Designing a nanobody against a DUF1801 domain-containing protein

The chemical problem at this site, on a DUF1801 domain-containing protein from Actinomycetes, was to cover a patchwork of acidic and nonpolar residues. Nonpolar groups gain from burial, but a carboxylate that loses its water needs a hydrogen bond or a positive charge in return.

Target sequence: MTPGRQPDRNDNQTGPTDVVPAEWIASLPTARQRDDGAQLLQIFGKATGVEPVMWGPSIVGYGALHYRYASGREGDTAKVGFSPRSSAISLYGLQVPGAQDHLVQLGRHRLGAGCVYVPTLAQANLDVLAEVVALAWRA

Starting nanobody: EVQLVESGGGLVQPGGSLRLSCVGSGRSLRLYYMGWYRQAPGQEPEFLARIFGSSNTAYADSVKGRFTISRDLAKSTVYLQMDYLKPEDTAVYYCNARDINGREDAWGQGTQVTVSS

Co-folded model of the target and the binder:
């Protein structure tokens, strides 16, 4: 693990895996996780126009950002992405310039370091989510 | 920019096999979807197969079970193994590389595959 990196972007940032995101989502333990994951695949796919890949064991990511540490070591991370968790959905890459105006309209959520947590998609404004994903994709 | 060169096409009898190769150059293809398409004269291009990484594959129904996509990341090469070839498989076959960000969509020049007795 690289010091100083945000946990939601760095713990599993060794590169994408070969796991197929839709299959991983279908394997999640609860119907809520599976249903939210499938809906998020549609929302993020439409907003980005690209196919997802898995970043580490649990992050469905779209695109890539290249980074270089002060040490000179380099890596990649997903540009935007999501992870349906047991207690919430983690949304990655959405805290870009201009996003706050959209995030205040997202519905029930919590901001973490580098991520946005929503309890379920049922409590989120999905049109706003699509807009902020598109904004972050273009940033 | 990515450059792609296909090879391995040719004339083969029905029921035969061919292995197409596509060598990429110009930059690392680690974060690219690699794929194969074909186009017969007067027809729209047809998606056949794509791969991300070493084993994240998808196939068109028309070739599932007969064609296998694979790659050697160290050689920057993607392959299409085509088995049980039919006259309907006659076409120009194209290799494609599309970066994960959707900003680059590179194509090779194509290689002719002809299946006839």
């Amino acid at each position: 693990m690289t010091p100083g990196r945000q946990p939601d972007r760095n713990d599993n940032q060794t590169g994408p895996t070969d796991v197929v995101p839709a299959e991983w989502i279908a394997s999640l333990p609860t119907a809520r996780q599976r249903d939210d994951g499938a809906q998020l695949l549609q929302i993020f796919g439409k907003a980005t126009g690209v196919e997802p890949v898995m970043w580490g064991p649990s992050i469905v990511g779209y695109g890539a950002l290249h980074y270089r540490y002060a040490s000179g070591r380099e890596g990649d991370t997903a540009k935007v992405g999501f992870s349906p968790r047991s207690s919430a959905i983690s949304l990655y890459g959405l805290q870009v310039p201009g996003a706050q105006d959209h995030l205040v309209q997202l519905g029930r959520h919590r901001l973490g370091a580098g991520c946005v947590y929503v309890p379920t998609l049922a409590q989120a404004n999905l049109d706003v989510l699509a807009e902020v994903v598109a904004l972050a994709w273009r940033a | 920019e990515v450059q792609l060169v296909e090879s391995g096409g040719g004339l083969v009898q029905p029921g035969g096999s061919l292995r197409l190769s596509c060598v990429g150059s110009g930059r690392s293809l680690r974060l690219y979807y690699m794929g194969w398409y074909r186009q017969a004269p007067g027809q729209e291009p047809e998606f056949l197969a794509r791969i991300f990484g070493s084993s994240n594959t998808a196939y068109a129904d028309s070739v599932k079970g007969r064609f296998t996509i694979s790659r050697d990341l160290a050689k920057s090469t993607v392959y299409l193994q085509m088995d049980y070839l039919k006259p309907e498989d006659t076409a120009v076959y194209y290799c494609n590389a599309r970066d994960i960000n959707g900003r680059e969509d590179a194509w090779g020049q194509g290689t002719q595959v002809t299946v006839s007795s």

Residues were numbered sequentially along each chain, not by an antibody scheme. All structures and binding outcomes were computer predictions, and none was measured.

At the start, the binder's CDR1 loop lay against target P16, E51 and D76. CDR2 met target P16, D18, E51 and V53, while CDR3 reached target E51, V53, G63 and A64. Each step applied substitutions to the binder in the best design so far and was compared with that design.

Step 1. N101I+G102M altered CDR3, where N101 had rested on target G63 and hydrogen-bonded to the backbone of target A64, and G102 had grazed target V50. The predicted effect was strongly negative, and the pair was dropped. No reliable binding pose emerged. Isoleucine cannot make a side-chain hydrogen bond, and methionine may have crowded the space left by glycine.

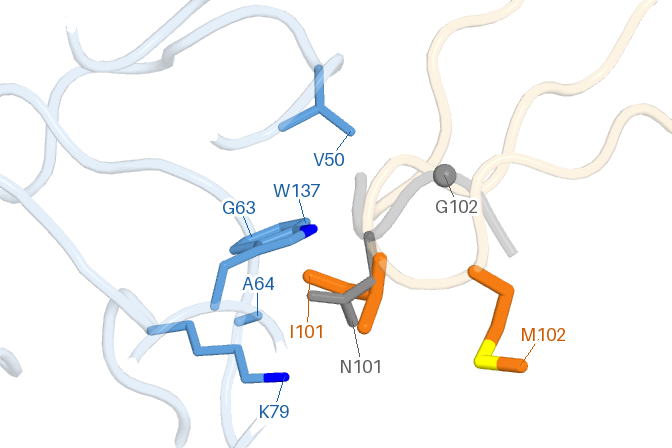
N101I+G102M overlaid on the earlier pose near target V50, G63 and A64, with old side chains gray, new ones orange and target residues blue. Each close-up shows one of several predicted models, with close polar atoms joined by dashes; only those that persist from model to model count as bonds in the text.

Step 2. F52R+S55K put two positive charges into CDR2. F52 had packed against target P16 and V53, and S55 had hydrogen-bonded to target D18. The pair was expected to reduce affinity sharply and was discarded. The variant could not be placed with confidence. Any attraction to the aspartate apparently failed to offset putting a charged group where a ring had covered nonpolar surface.

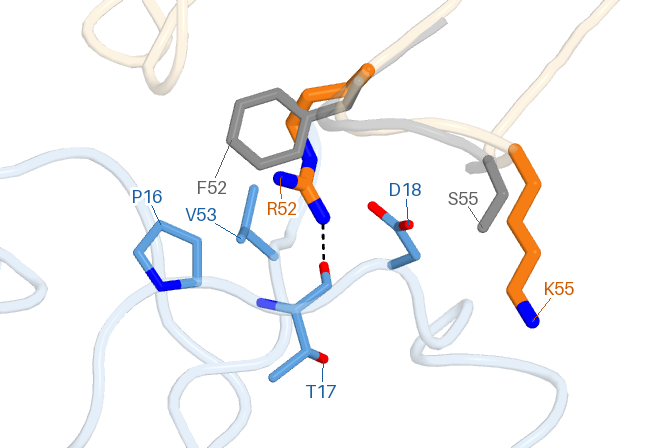
F52R+S55K beside target P16, D18 and V53.

Step 3. R30A+N56R removed one arginine and added another. R30 in CDR1 had formed a salt bridge with target D76, and N56 in CDR2 had leaned on target D18. This was computed to be highly unfavorable and was not kept. The pose became uncertain. Losing the salt bridge was a plausible cause, although this step could not separate the two substitutions.

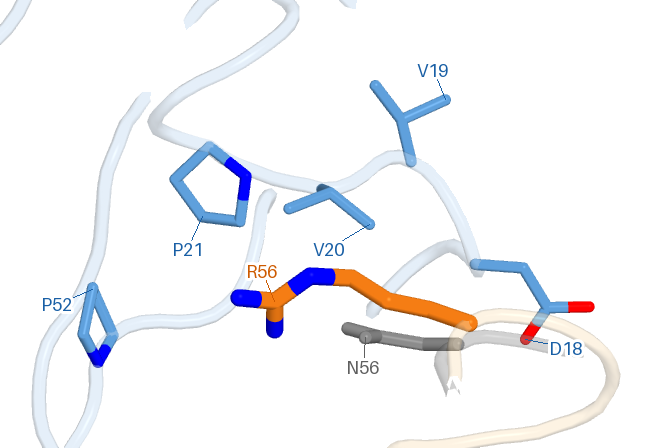
N56R overlaid on the earlier pose near target D18, V20 and P52.

Step 4. S54Y+I100V changed a CDR2 serine whose backbone had hydrogen-bonded to target D18, and a CDR3 isoleucine that had touched target V53 and G63. The predicted effect was positive, and this became the best design so far. Y54 kept the backbone bond, which needs no particular side chain, while the shorter V100 packed only on G63. The loops may have settled more comfortably, but these contacts did not explain the gain.

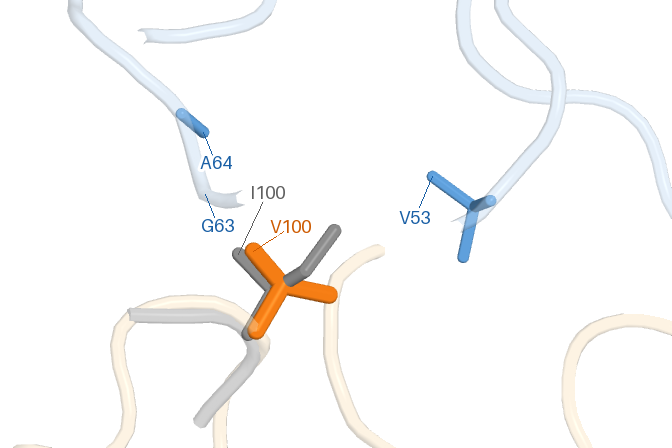
I100V with target V53, G63 and A64.

Step 5. L31D+S55G+N56S spanned CDR1 and CDR2. In the updated design, L31 had packed on target P16 and W55, S55 had bonded to target D18 through both backbone and side chain, and N56 had touched target D18 and V20. The set was expected to reduce affinity greatly and was rejected. The binder adopted a different pose, with S56 against target G63 and no stable contact from D31 or G55. Aspartate probably suited neither the nonpolar patch nor the nearby target D76, and glycine offered D18 no side chain.

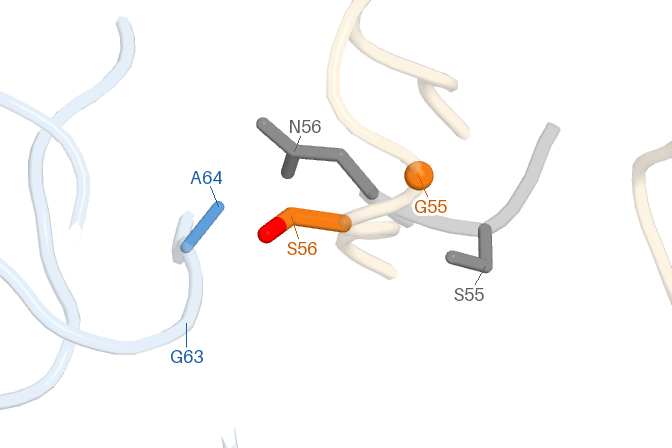
S55G+N56S near target G63 and A64, with the earlier binder overlaid on the new pose.

Step 6. L31Q+S55V replaced the leucine on target P16 and W55 and the serine bonded to target D18. The computed result was very unfavorable, so both originals stayed. No dependable complex was found. The polarity was probably mismatched at both places, with an amide facing nonpolar rings and a hydrocarbon facing a carboxylate.

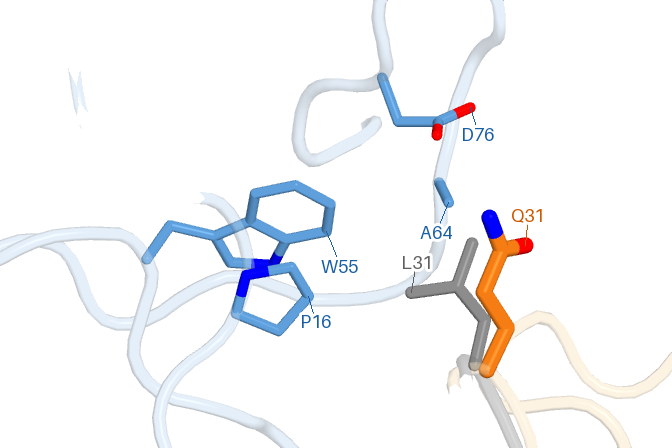
L31Q overlaid on the earlier pose near target P16, W55 and D76.

Step 7. F52S+G53S placed adjacent serines in CDR2, where F52 had covered target P16 and V53 and G53 had only brushed target D18. A large negative effect was predicted, and neither was retained. The binder had no well-defined placement. Serine was likely too small and polar to replace the ring, and losing glycine may also have constrained the turn.

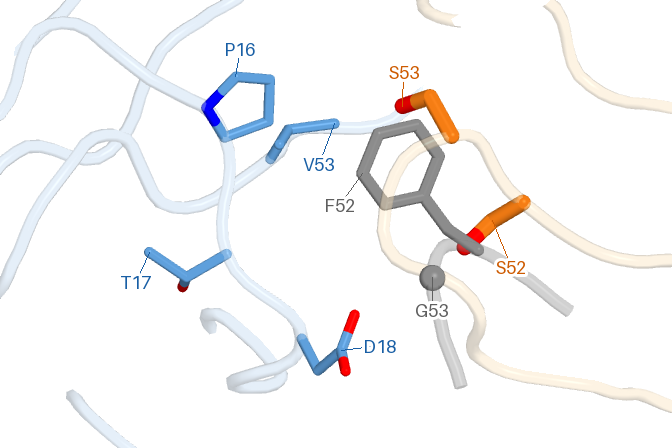
F52S+G53S beside target P16, D18 and V53.

Step 8. F52S+S55E again exchanged the ring on target P16 and V53, this time along with the serine that had bonded to target D18. Affinity was expected to fall steeply, and the variant was set aside. It gave no trustworthy pose. Sharing F52S with the previous step cast suspicion on the lost ring, though glutamate could also have repelled D18.

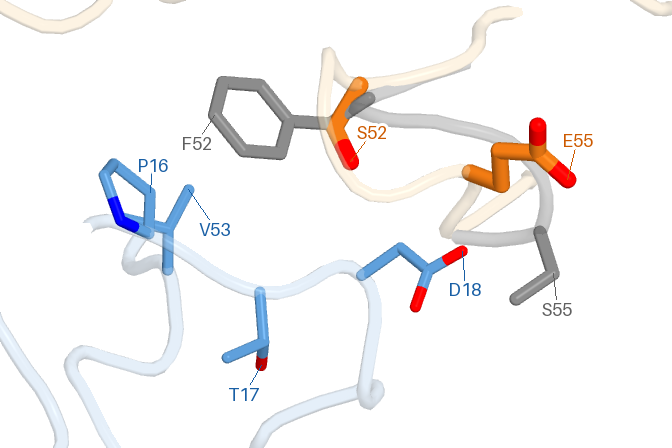
F52S+S55E overlaid on the earlier pose near target P16, D18 and V53.

Step 9. L31M+S55N+N101W involved all three loops. L31 had contacted target P16 and W55, S55 target D18, and N101 target G63 and A64. The combination was computed to be strongly unfavorable and was abandoned. Its pose was unresolved. Methionine and asparagine roughly preserved the character of their positions, making the bulky tryptophan against the target backbone a natural, though unproven, suspect.

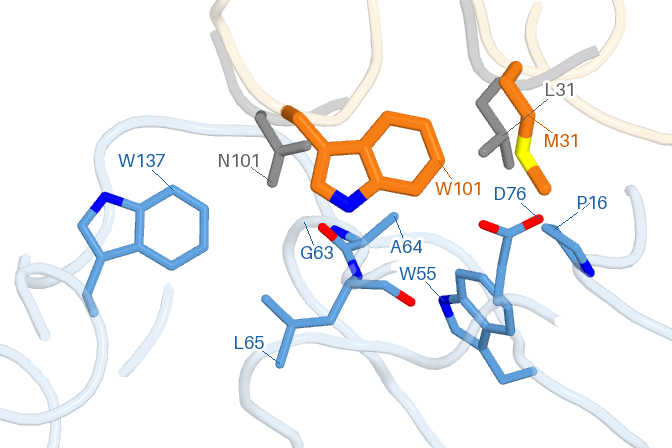
L31M+N101W overlaid on the earlier pose near target P16, W55, G63 and A64.

Step 10. L31K+S55K+N101G revisited the same positions, which had held target P16 and W55, target D18, and target G63 and A64, respectively. The predicted effect was heavily negative, leaving the best design so far unchanged. No convincing pose formed. K31 presumably brought charge onto a nonpolar patch, while G101 gave up the amide that had reached A64.

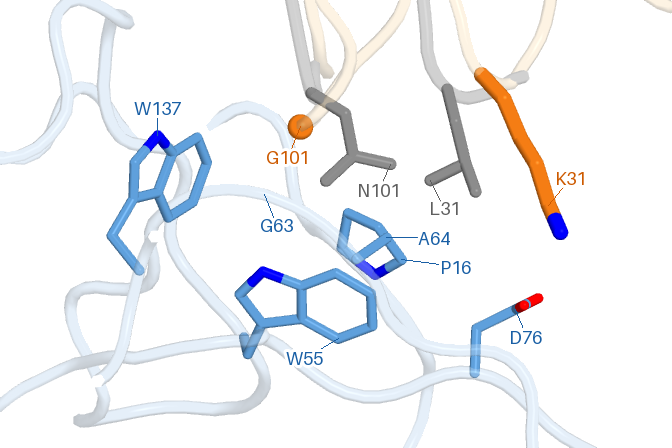
L31K+N101G overlaid on the earlier pose near target P16, W55, G63 and A64.

Step 11. Y33F+Y54K+N56R altered CDR1 and CDR2. Y33 had packed on target E51 and V53 and hydrogen-bonded to the backbone of target P52. Y54 had made a backbone bond to target D18, and N56 had touched target D18 and V20. The set was expected to enhance affinity, and all three were carried forward. F33 kept the packing without the hydrogen bond, and K54 made only slight contact with D18. R56 kept its predecessor's contacts, added a salt bridge to E51 and bonded to the P52 backbone. Elsewhere, binder L31 gained contact with target D76, and binder R50 stopped packing on E51. Arginine seemed to take over the tyrosine's hydrogen bond while adding a charge pair, though no substitution was isolated. Its presence here also pointed to R30A as the likelier problem in step 3.

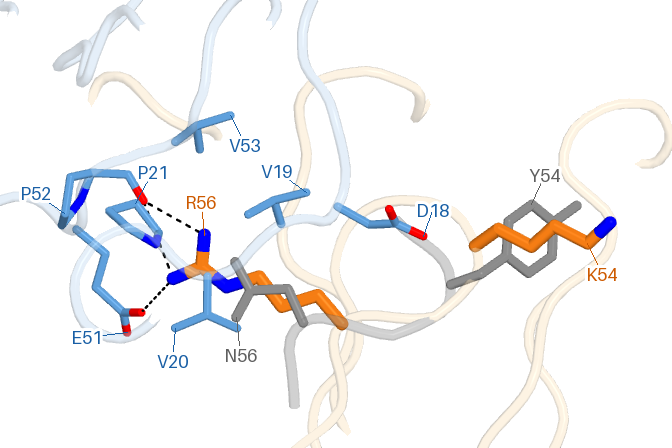
Y54K+N56R with target D18, V20, E51 and P52.

Step 12. R30N+F52L+R56G shortened three side chains. R30 had touched target P16 and paired with target D76, F52 had covered target P16 and V53, and R56 had spanned target D18, V20, E51 and P52. This was computed to be markedly unfavorable and was not adopted. No credible pose remained, probably because two salt bridges and an aromatic face were removed at once.

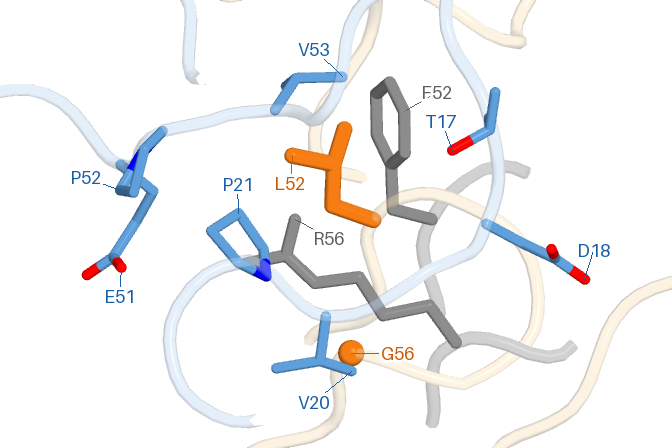
F52L+R56G beside target D18, V20, E51 and V53.

Step 13. F52L+R56I+N101S changed the ring on target P16 and V53, the arginine bonded to target E51 and P52, and the asparagine bonded to target A64. A large reduction in affinity was expected, and the set was discarded. The placement was again uncertain. Leucine and isoleucine could supply nonpolar surface, but not a flat ring or a charge, and serine may have been too short to reach A64.

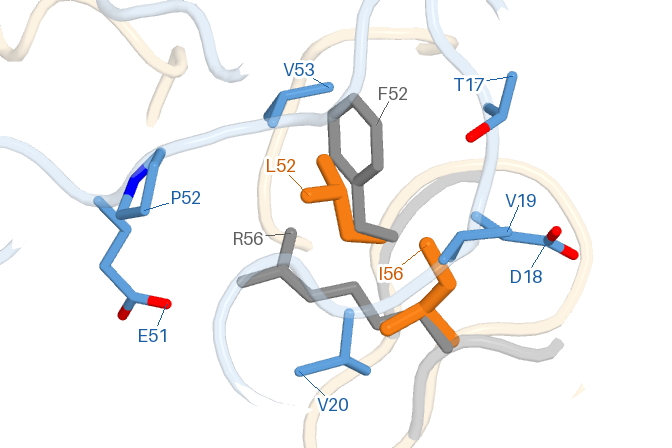
F52L+R56I overlaid on the earlier pose near target D18, V20, E51 and V53.

Step 14. M34L+S55H combined a CDR1 methionine that had no persistent target contact with the serine that had hydrogen-bonded to target D18. The pair was computed to be favorable and became the best design so far. L34 likewise stayed off the target, whereas H55 preserved both bonds to D18 and also packed against it. Imidazole can donate a hydrogen bond while offering more surface than a hydroxyl, which may explain the gain, although L34 could have helped through the nanobody's core.

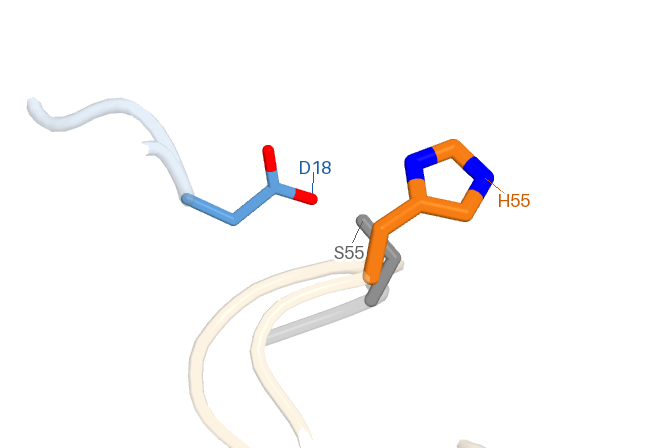
S55H with target D18.

Step 15. R30N+R56W replaced the arginine on target P16 and D76 and the one spanning target D18, V20, E51 and P52. The predicted effect was severely negative, and both arginines were retained. The variant lacked a reliable pose. Neither neutral replacement could form a salt bridge, which likely left the target's acids less well compensated.

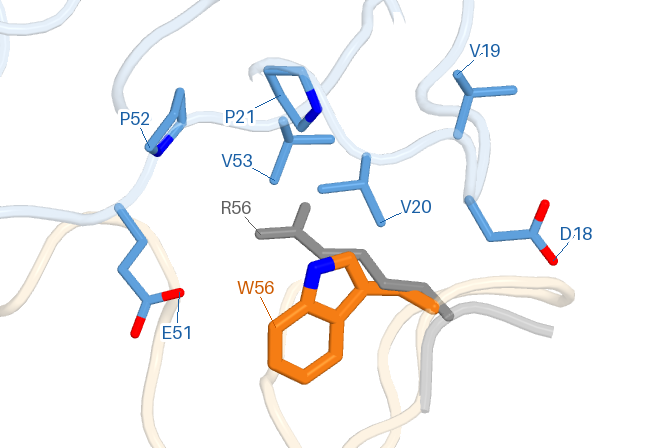
R56W overlaid on the earlier pose near target D18, V20, E51 and P52.

The best design overall came from step 14 and differed from the start by Y33F+M34L+S54K+S55H+N56R+I100V. Its interface was modelled with confidence, and its predicted binding was far better than the starting nanobody's.

Final nanobody: EVQLVESGGGLVQPGGSLRLSCVGSGRSLRLYFLGWYRQAPGQEPEFLARIFGKHRTAYADSVKGRFTISRDLAKSTVYLQMDYLKPEDTAVYYCNARDVNGREDAWGQGTQVTVSS

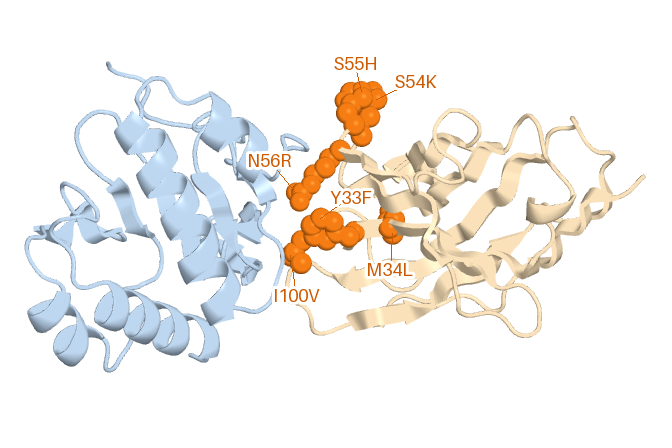
The whole final complex, with the target pale blue, the binder pale orange and side chains that differ from the start as orange spheres.

The predictions favored a nonpolar contact patch accompanied by a partner for each target acid. Binder L31 and F52 covered target P16, W55 and V53, with F33 adding a second ring against target E51 and V53. Binder R30 paired with target D76, and R50 and R56 with target E51. Target D18 took backbone bonds from binder positions 54 and 55, plus a side-chain bond from serine or, in the best design, histidine at 55. In CDR3, compact V100 and N101 rested on target G63, with the asparagine bonding to the A64 backbone.

Binder position 54 accepted serine, tyrosine and lysine, and position 33 could do without its hydroxyl when R56 was present. By contrast, every unfavorable step replaced at least one of binder R30, L31, F52 and N101, and every favorable step kept all four. Because substitutions always came in groups, individual roles remained inferences. With that limit, the predictions argued against polar or charged side chains at binder 31, losing the ring at 52, removing the arginines at 30 and 56, and giving up the amide at 101.